# Varying a nanobody against the phosphatase SixA

The target is SixA, a putative phosphohistidine phosphatase from Desulfovibrionaceae.

Target sequence: MLIHLMQHGACLPKEVNPNQPLSPVGREQVEKSARAAAILGLRFQLVAASSKVRSIQTAEIMAGQTGYPVERIVVTDAVKAMAPTAETINFIREYEGLDSILITGHLPSLALLASAILSPGRHVEVRVENGGLMQLGLEPGKSAGTLNWALTPTQLTVLAGS

Starting nanobody, numbered sequentially along the chain: QVQLVESGGGLVQPGGSLRLSCAASGSPSFNSVRGWYRQAPGKQRELVAHISATGYIKYADSVKGRFTISRDNAKNTVYLQMNSLKPEDTAVYYCNEVLSPYADPRGRRHEPTNSWGQGTQVTVSS

Computed backbone of the complex, before any changes:
């Protein structure tokens, strides 16, 4: 199974808007990241987001550009910023029959999730940026996954321009 | 169970305009996708436009630039402004609400719920 991890785009400060939706800059970056994903030919059988507006908005932009029905986005607390890694893995394993999934999530949980998939039992530092995209592979019954690629927001912007 | 009530259909000449309204009973939902579908005689029901709770909008290609969907969360109402109407737009228009699927922290899936209005006739004819 291919597992795509994306941190939500940059959001407004809580003082400006308590719901912290995507900022104009964050929305623009996610739009470029989503265009790059479409150019790469990425398709998802599941798109999951947290209940945070910025996470849902990021998922909606990705879904729209990759042909995923926006009404089929799964909202779950299993991908919140402070979600326990075991709960996120349990959520993912409920979908092991799928070929490709996307999670629009938060730090620190996305970095901890990537670490746990790539290196069970030993922490590794994984850099995650707003609007960046990472593809992991995890096979049913395997304890460790693989890193296929990771693309920064800057690299995704370059791909979106091609 | 949410109830959806459409209004604003009718008979109009080609090039004319109509505004459809869809009021929903019950509480607004942060995970709802609201929209309009239409069904012409002998055809399958097709998406016209939908709008998410966060304001993400999709239009059918056949209505882009002519139709505008909007949402008033305070009134729990969705609107479809239809301009430059053509005879091909003649159909029964259905309001729809889909509550996006929800997974609890243990990863159990809750299937999307789908609600429909009774439909309102739009006829574009000279």
């Amino acid at each position: 199974m291919l597992i795509h991890l994306m941190q939500h785009g940059a959001c407004l400060p809580k003082e400006v808007n308590p719901n912290q939706p995507l900022s104009p800059v964050g929305r623009e970056q996610v739009e470029k990241s989503a265009r790059a994903a479409a150019i790469l030919g990425l398709r998802f059988q599941l798109v999951a987001a947290s209940s945070k507006v910025r996470s849902i908005q990021t998922a909606e932009i990705m879904a729209g550009q990759t042909g995923y029905p926006v009404e089929r986005i799964v909202v779950t607390d299993a991908v919140k910023a402070m979600a326990p890694t075991a709960e996120t893995i349990n959520f993912i394993r409920e979908y092991e029959g799928l070929d490709s999934i996307l999670i629009t999530g938060h730090l620190p949980s996305l970095a901890l999730l990537a670490s746990a998939i790539l290196s069970p039992g030993r922490h590794v530092e994984v850099r995650v940026e707003n609007g960046g995209l990472m593809q992991l592979g995890l096979e049913p019954g395997k304890s460790a996954g693989t890193l296929n690629w990771a693309l920064t927001p800057t690299q995704l912007t370059v791909l979106a321009g091609s | 169970q949410v109830q959806l009530v459409e209004s604003g259909g009718g008979l109009v000449q080609p090039g004319g305009s109509l505004r459809l309204s869809c009021a929903a009973s019950g509480s607004p939902s942060f995970n709802s996708v609201r929209g309009w579908y239409r069904q012409a005689p002998g055809k399958q029901r097709e998406l016209v436009a939908h709008i998410s709770a966060t304001g993400y909008i999709k239009y059918a290609d056949s209505v882009k630039g002519r139709f505008t969907i909007s949402r008033d969360n305070a009134k729990n109402t969705v609107y479809l402004q239809m301009n430059s109407l053509k005879p091909e737009d003649t159909a029964v228009y259905y309001c729809n609400e889909v509550l996006s699927p929800y997974a609890d922290p243990r990863g159990r899936r809750h299937e999307p719920t789908n609600s429909w209005g009774q439909g309102t006739q739009v006829t574009v004819s000279s």

Every structure and binding outcome here is a computer prediction, not a measurement.

## CDR2 and CDR3 at the target surface

Evaluate Tyr56→Arg + Pro101→Phe against the starting nanobody, our initial working design: is it predicted to be a better binder, a worse one, or equivalent?

Result: A far worse binder, by prediction. In the working design, Tyr56 of CDR2 rests on target Glu60 and Val70. Pro101 of CDR3 lies against target Arg72, Ile73 and Val74, and shares a backbone hydrogen bond with Val75. The variant cannot be placed reliably on the target, and this pair alone cannot show which mutation is responsible.

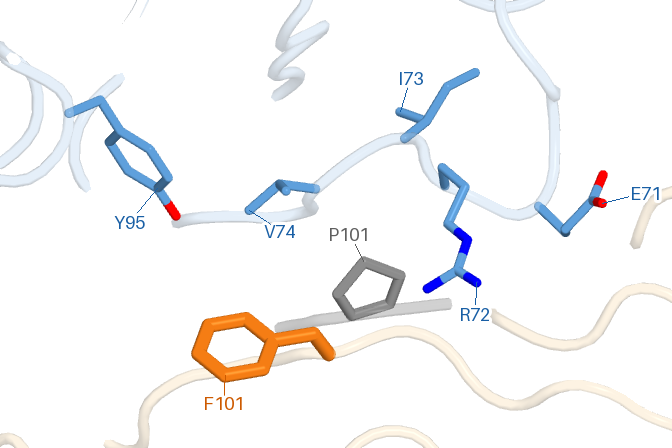
Pro101→Phe overlaid on the working design's pose near target Arg72, Ile73 and Val74, with the old side chain gray, the new one orange and target residues blue. Here and below, any dashes link polar atoms that lie close in one sampled model; the text goes by what most predictions agree on, which may be fewer bonds.

Would you expect Val98→Tyr to loosen the nanobody's hold on the target?

Result: Yes, the predicted hold loosens greatly. Val98 in CDR3 sits against target Glu71, and with tyrosine there is no dependable model of the complex. A likely reading is that a space suited to compact valine cannot take a large ring.

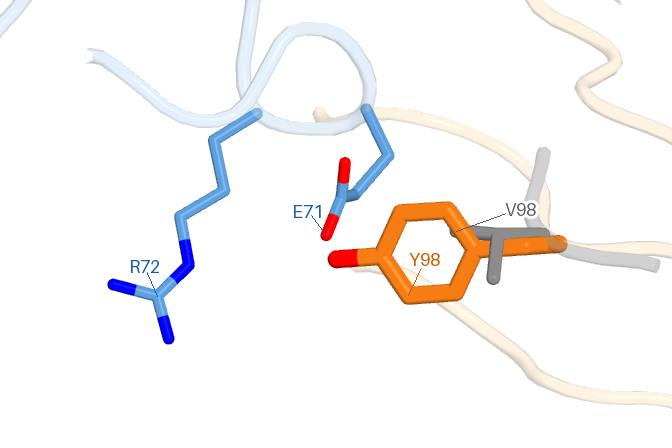
Val98→Tyr beside target Glu71 and Arg72.

Would the Tyr56→Phe variant be expected to bind less well than the working design?

Result: No, it is predicted to bind about as well. Phenylalanine keeps tyrosine's contacts with target Glu60 and Val70. The two side chains differ only by a hydroxyl group, which therefore seems to contribute little. The working design retains tyrosine.

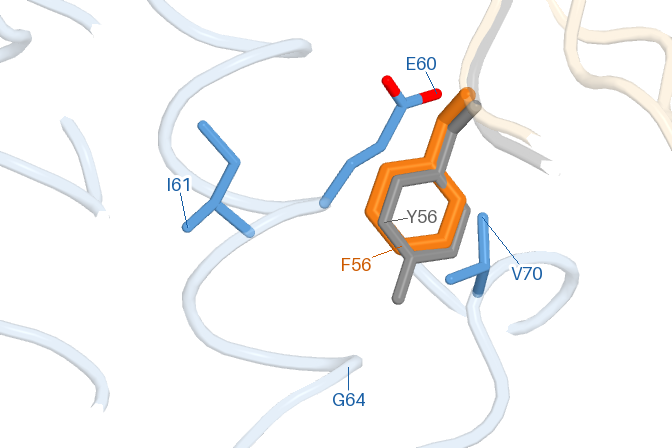
Tyr56→Phe among target Glu60, Ile61, Gly64 and Val70.

Evaluate Tyr56→Arg alone: is predicted binding better, worse, or equivalent?

Result: Far worse predicted binding. Arginine might look like a partner for acidic target Glu60, but no convincing bound arrangement emerges. A flexible, charged chain probably cannot replace a flat ring lying across target Glu60 and Val70. This mutation is enough to account for the earlier loss alongside Pro101→Phe, whose own effect stays unknown.

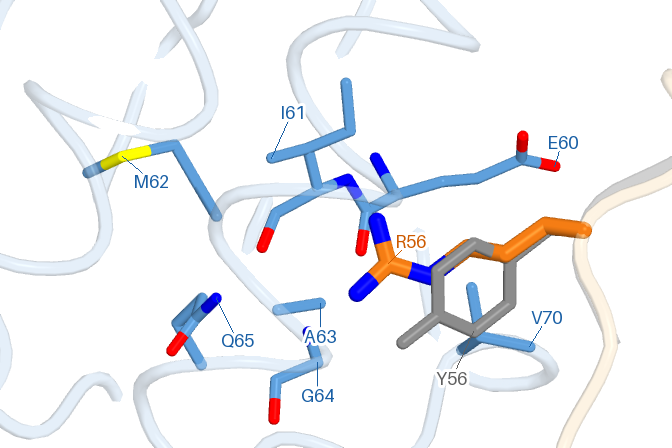
Tyr56→Arg overlaid on the working design's pose near target Glu60, Gly64 and Val70.

## CDR1 and the CDR3 backbone pairing

Would you expect Val33→Met to weaken the nanobody's grip?

Result: Yes, the modelled grip weakens. Val33 in CDR1 touches target Glu71, as the nanobody's Val98 does. The variant's position on the target is uncertain, but the longer methionine may crowd a closely fitted spot.

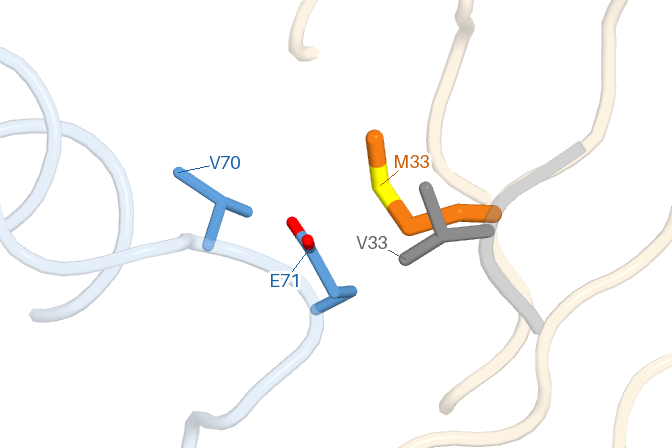
Val33→Met next to target Val70 and Glu71.

Would the Tyr102→Glu + Ala103→Val variant be predicted to bind less well than the working design?

Result: No, computed binding is about the same. In CDR3, Tyr102 leans on target Val75, which glutamate only grazes. Valine keeps Ala103's backbone hydrogen bonds to target Val75 and Thr76 and its contact with Phe91, and also reaches Val74. A loss and a gain may cancel, or both may be minor. Neither mutation is carried forward.

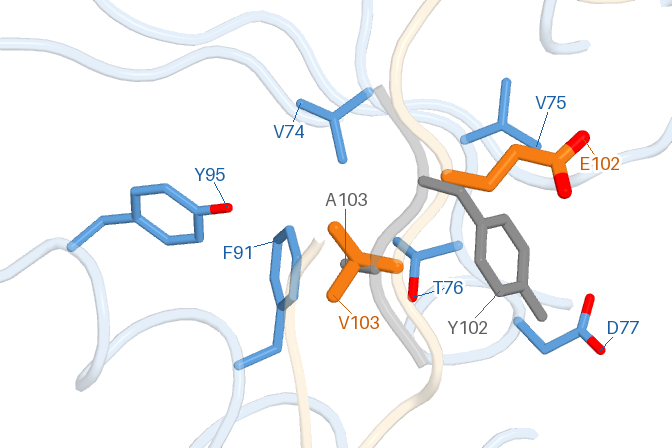
Tyr102→Glu + Ala103→Val with target Val74, Val75, Thr76 and Phe91.

## Around the target's helices

Evaluate Tyr56→Asn + Arg109→Phe: a better, worse, or equivalent binder in prediction?

Result: A much worse predicted binder. Asparagine removes the ring that covers target Glu60 and Val70, while phenylalanine replaces a CDR3 arginine resting on target Tyr95. Either change could matter, and there is no trustworthy structure in which to examine them.

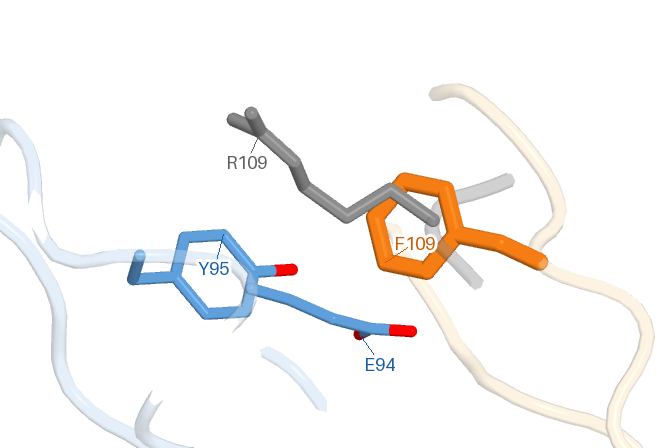
Arg109→Phe near target Glu94 and Tyr95.

Would you expect Tyr56→Leu + Tyr102→Thr to loosen the hold on SixA?

Result: Yes, the computed hold loosens. The nanobody gives up two rings, one against target Glu60 and Val70 and the other against Val75, and its placement becomes uncertain. Since position 102 accepts glutamate in an earlier pair, leucine is the likelier cause, though it is not tested alone.

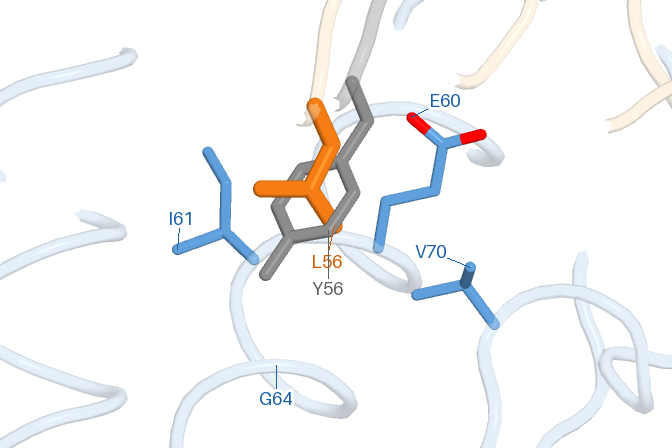
Tyr56→Leu facing target Glu60, Ile61, Gly64 and Val70.

Is the Thr54→Ile variant expected to bind less well than the working design?

Result: Yes, it is predicted to bind far less well. Thr54 in CDR2 nestles against target Ile56 and Gln57 and hydrogen-bonds to Glu60, all on a helix. The variant has no well-defined binding mode. Isoleucine is branched like threonine but is larger and lacks the hydroxyl, suggesting that the hydrogen bond, the small size, or both are important.

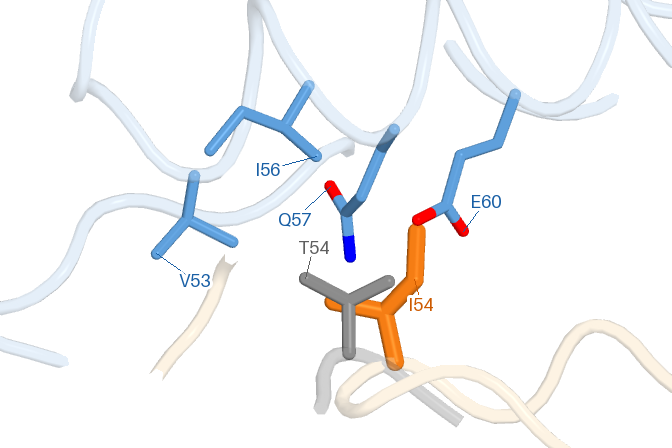
Thr54→Ile beside target Val53, Ile56, Gln57 and Glu60.

Evaluate Tyr56→Arg + Ala103→Asn: is modelled binding better, worse, or equivalent?

Result: Worse modelled binding. The CDR2 ring is removed again, and a polar amide replaces the alanine methyl group next to target Phe91. The drop is smaller than with Tyr56→Arg alone, so asparagine may compensate a little, but the complex is too uncertain to show how.

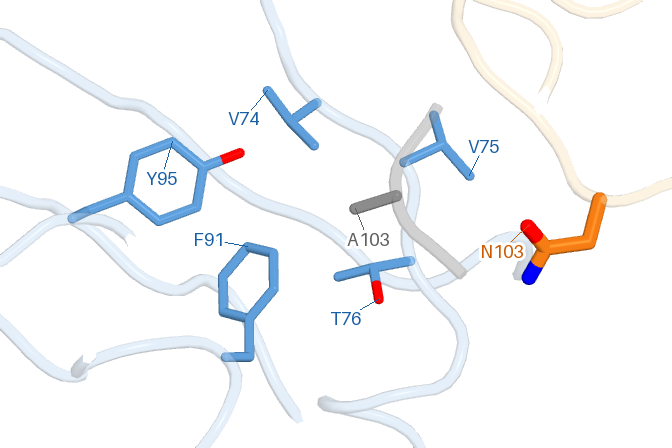
Ala103→Asn superimposed on the working design's pose near target Val75, Thr76 and Phe91.

Would you expect Ser52→Lys + Tyr56→Met to slacken the nanobody's hold?

Result: Yes, the predicted hold is much weaker. Both original CDR2 residues engage target Glu60, Ser52 through a hydrogen bond and Tyr56 through packing. The variant finds no reliable fit. Lysine may be too long for the serine's place despite its complementary charge, and methionine may be a poor substitute for a ring.

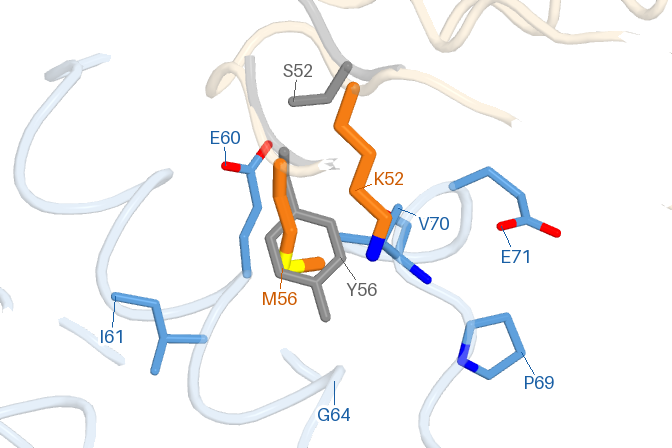
Ser52→Lys + Tyr56→Met laid onto the working design's pose near target Glu60, Val70 and Glu71.

## The target strand at Val75 and its surroundings

Would the Ala103→Gln variant be predicted to bind less well than the working design?

Result: No, it is predicted to bind better. Glutamine preserves the backbone pairing with target Val75, and both hydrogen-bonds to and lies against Thr76. Alanine's contact with target Phe91 disappears, as does the contact between nanobody Pro101 and target Ile73. Fuller engagement of the polar threonine plausibly outweighs those losses. Gln103 joins the working design.

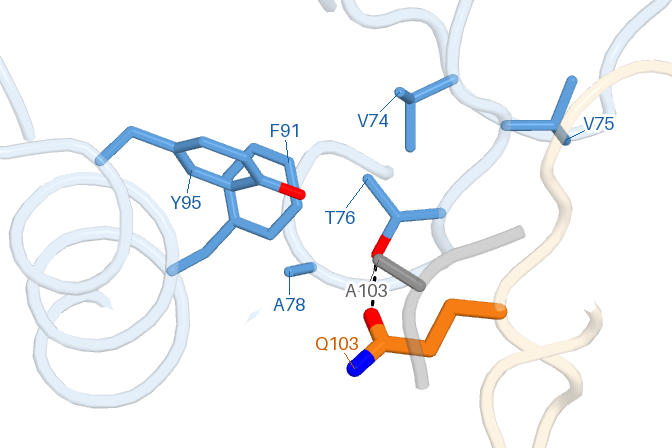
Ala103→Gln alongside target Val75, Thr76 and Phe91.

Evaluate Arg109→Trp on this new background: is the predicted binder better, worse, or equivalent?

Result: Far worse, as computed. In the updated working design, Arg109 forms a salt bridge with target Glu94. Tryptophan has no charge to sustain that pairing, and the variant yields no credible complex. The lost charge and the rigid bulk are both possible causes.

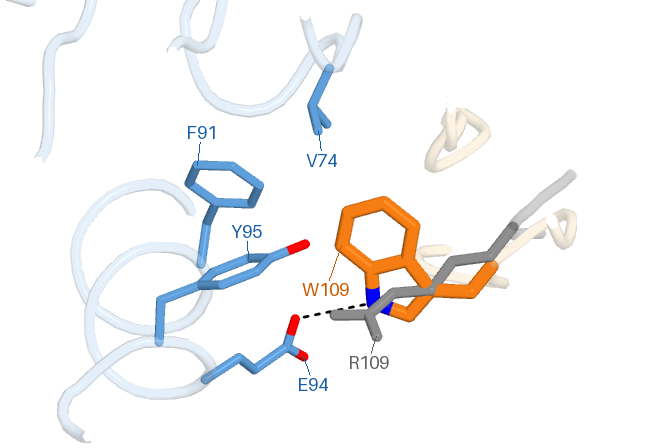
Arg109→Trp near target Phe91, Glu94 and Tyr95.

Would you expect Ser52→Asp + Ser100→Asn to loosen the grip on the target?

Result: Yes, the modelled grip loosens sharply. Ser52 hydrogen-bonds to target Glu60, while Ser100 in CDR3 touches target Glu71 and bonds to its backbone. Aspartate would put a negative charge beside that Glu60, so repulsion is a reasonable guess. However, the new contacts cannot be modelled with confidence, and asparagine may contribute too.

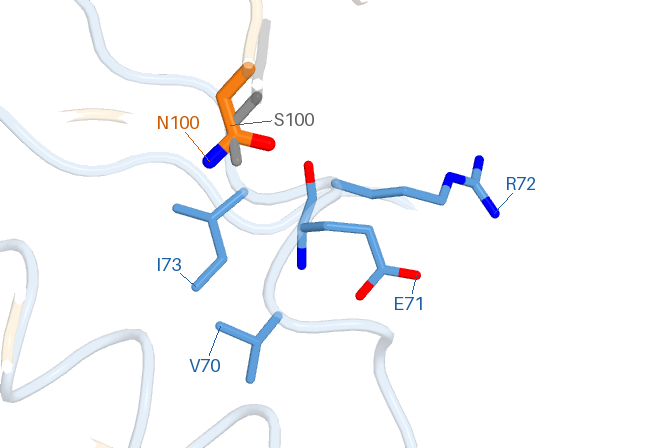
Ser100→Asn overlaid on the working design's pose beside target Val70, Glu71, Arg72 and Ile73.

Is the Ser52→Tyr + Pro101→Tyr variant expected to bind less well than the working design?

Result: Yes, predicted binding is far weaker. Large rings replace the serine bonded to target Glu60 and the proline lying against target Arg72 and Val74. No clear bound position results. Crowding at either site could explain this, as could losing the serine's hydrogen bond.

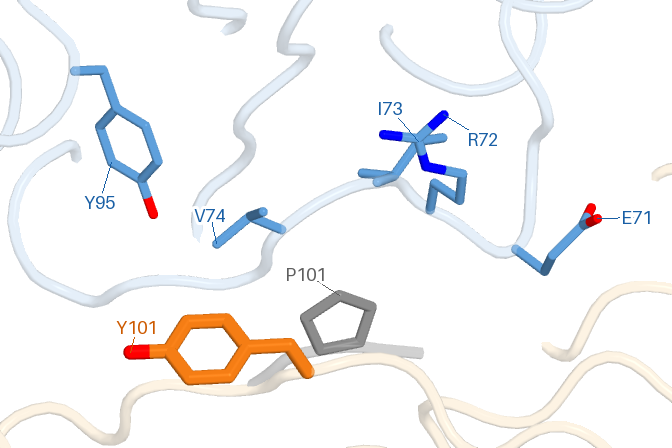
Pro101→Tyr superimposed on the working design's pose near target Arg72, Val74 and Tyr95.

Evaluate Pro101→Glu + Gln103→Ile: is computed binding better, worse, or equivalent?

Result: Better computed binding. Glu101 gives up proline's contact with target Arg72, stays against Val74 and adds a hydrogen bond to Tyr95. Ile103 loses glutamine's hydrogen bond to target Thr76 but still touches it, and reaches Phe91, a natural partner for a hydrophobic side chain. Both positions keep their backbone bonds to target Val75.

Elsewhere, nanobody Val33 gains contact with target Val70, and nanobody Ser100 moves its hydrogen bond from the backbone of target Glu71 to that of Ile73. Neither mutation can take the credit alone, and both enter the working design.

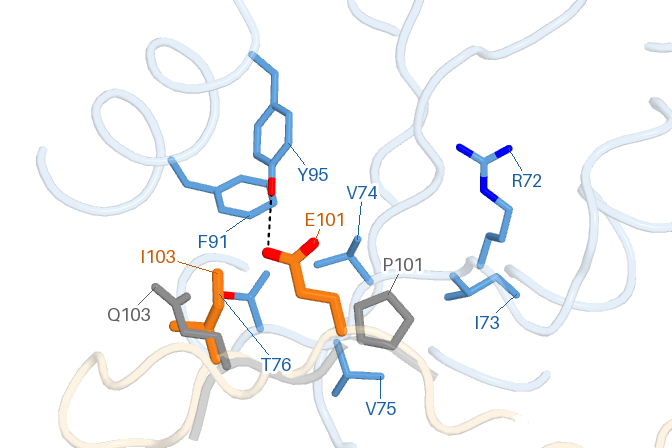
Pro101→Glu + Gln103→Ile with target Val74, Val75, Thr76, Phe91 and Tyr95.

## Between the target's helix and strand

Would you expect Ser100→Arg to loosen the nanobody's hold?

Result: No, the predicted hold tightens greatly. Serine offers a hydrogen bond to the backbone of target Ile73. Arginine instead stretches along target Glu71 and Ile73, bonds to the backbone of Val70, and meets Glu60 in a salt bridge. Its length and charge probably let CDR3 reach an acidic side chain that CDR2 already engages.

In addition, nanobody Phe30 now touches target Ile56, and nanobody Ile103 gains a backbone bond with target Asp77. The recently gained contacts of Val33 with target Val70 and of Glu101 with target Tyr95 are lost, which suggests that neither is essential. Arg100 is carried forward.

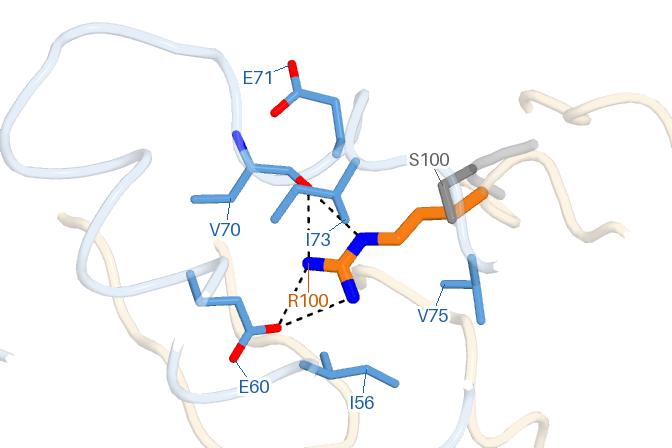
Ser100→Arg among target Glu60, Val70, Glu71 and Ile73.

Would the Tyr56→Thr + Ile103→Leu variant be predicted to bind less well than the working design?

Result: Yes, it is modelled to bind less well. Threonine still touches target Glu60 and adds a hydrogen bond to it, but no longer reaches Val70. Leucine reproduces isoleucine's backbone bonds to target Val75 and Asp77 and its packing against Thr76 and Phe91. The missing ring is thus the likelier cause, although the pair does not isolate it. Neither mutation is kept.

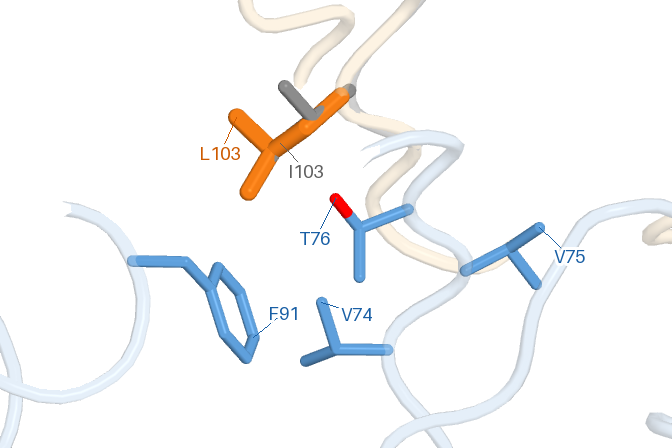
Ile103→Leu beside target Val74, Val75, Thr76 and Phe91.

## The whole interface

The best design carries Ser100→Arg + Pro101→Glu + Ala103→Ile relative to the start. It is predicted to bind far better, and its interface is modelled with confidence.

Its sequence: QVQLVESGGGLVQPGGSLRLSCAASGSPSFNSVRGWYRQAPGKQRELVAHISATGYIKYADSVKGRFTISRDNAKNTVYLQMNSLKPEDTAVYYCNEVLREYIDPRGRRHEPTNSWGQGTQVTVSS

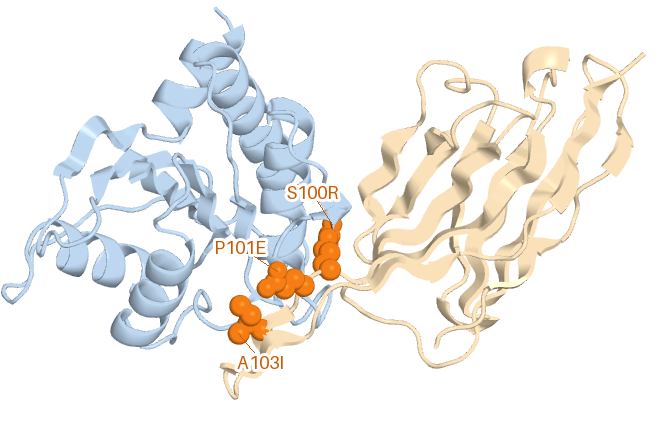
The whole final complex, with the target pale blue, the nanobody pale orange and the side chains that differ from the start as orange spheres.

The predictions favor a binder that surrounds target Glu60. In CDR2, that means small hydrogen-bonding side chains, Ser52 and Thr54, plus an aromatic ring at position 56 that also covers target Val70. Tyrosine and phenylalanine serve about equally there. From CDR3, the long, positive Arg100 adds a salt bridge to the same glutamate, and it brings the largest predicted gain.

Along the target strand, the predictions favor backbone pairing of nanobody positions 101 and 103 with target Val75. Glu101 and hydrophobic Ile103 do well together, with the isoleucine against target Thr76 and Phe91, though glutamine at 103 also improves on alanine. Nanobody position 102 appears more forgiving. Compact valines at 33 and 98 suit the surface at target Glu71, and positive Arg109 suits target Glu94.

The changes to avoid, by these predictions, are larger side chains at nanobody positions 33 and 98, isoleucine at 54, an aromatic residue at 109, and loss of the ring at 56. Bulky or charged replacements for Ser52 also look unfavorable, although they appear only alongside other mutations.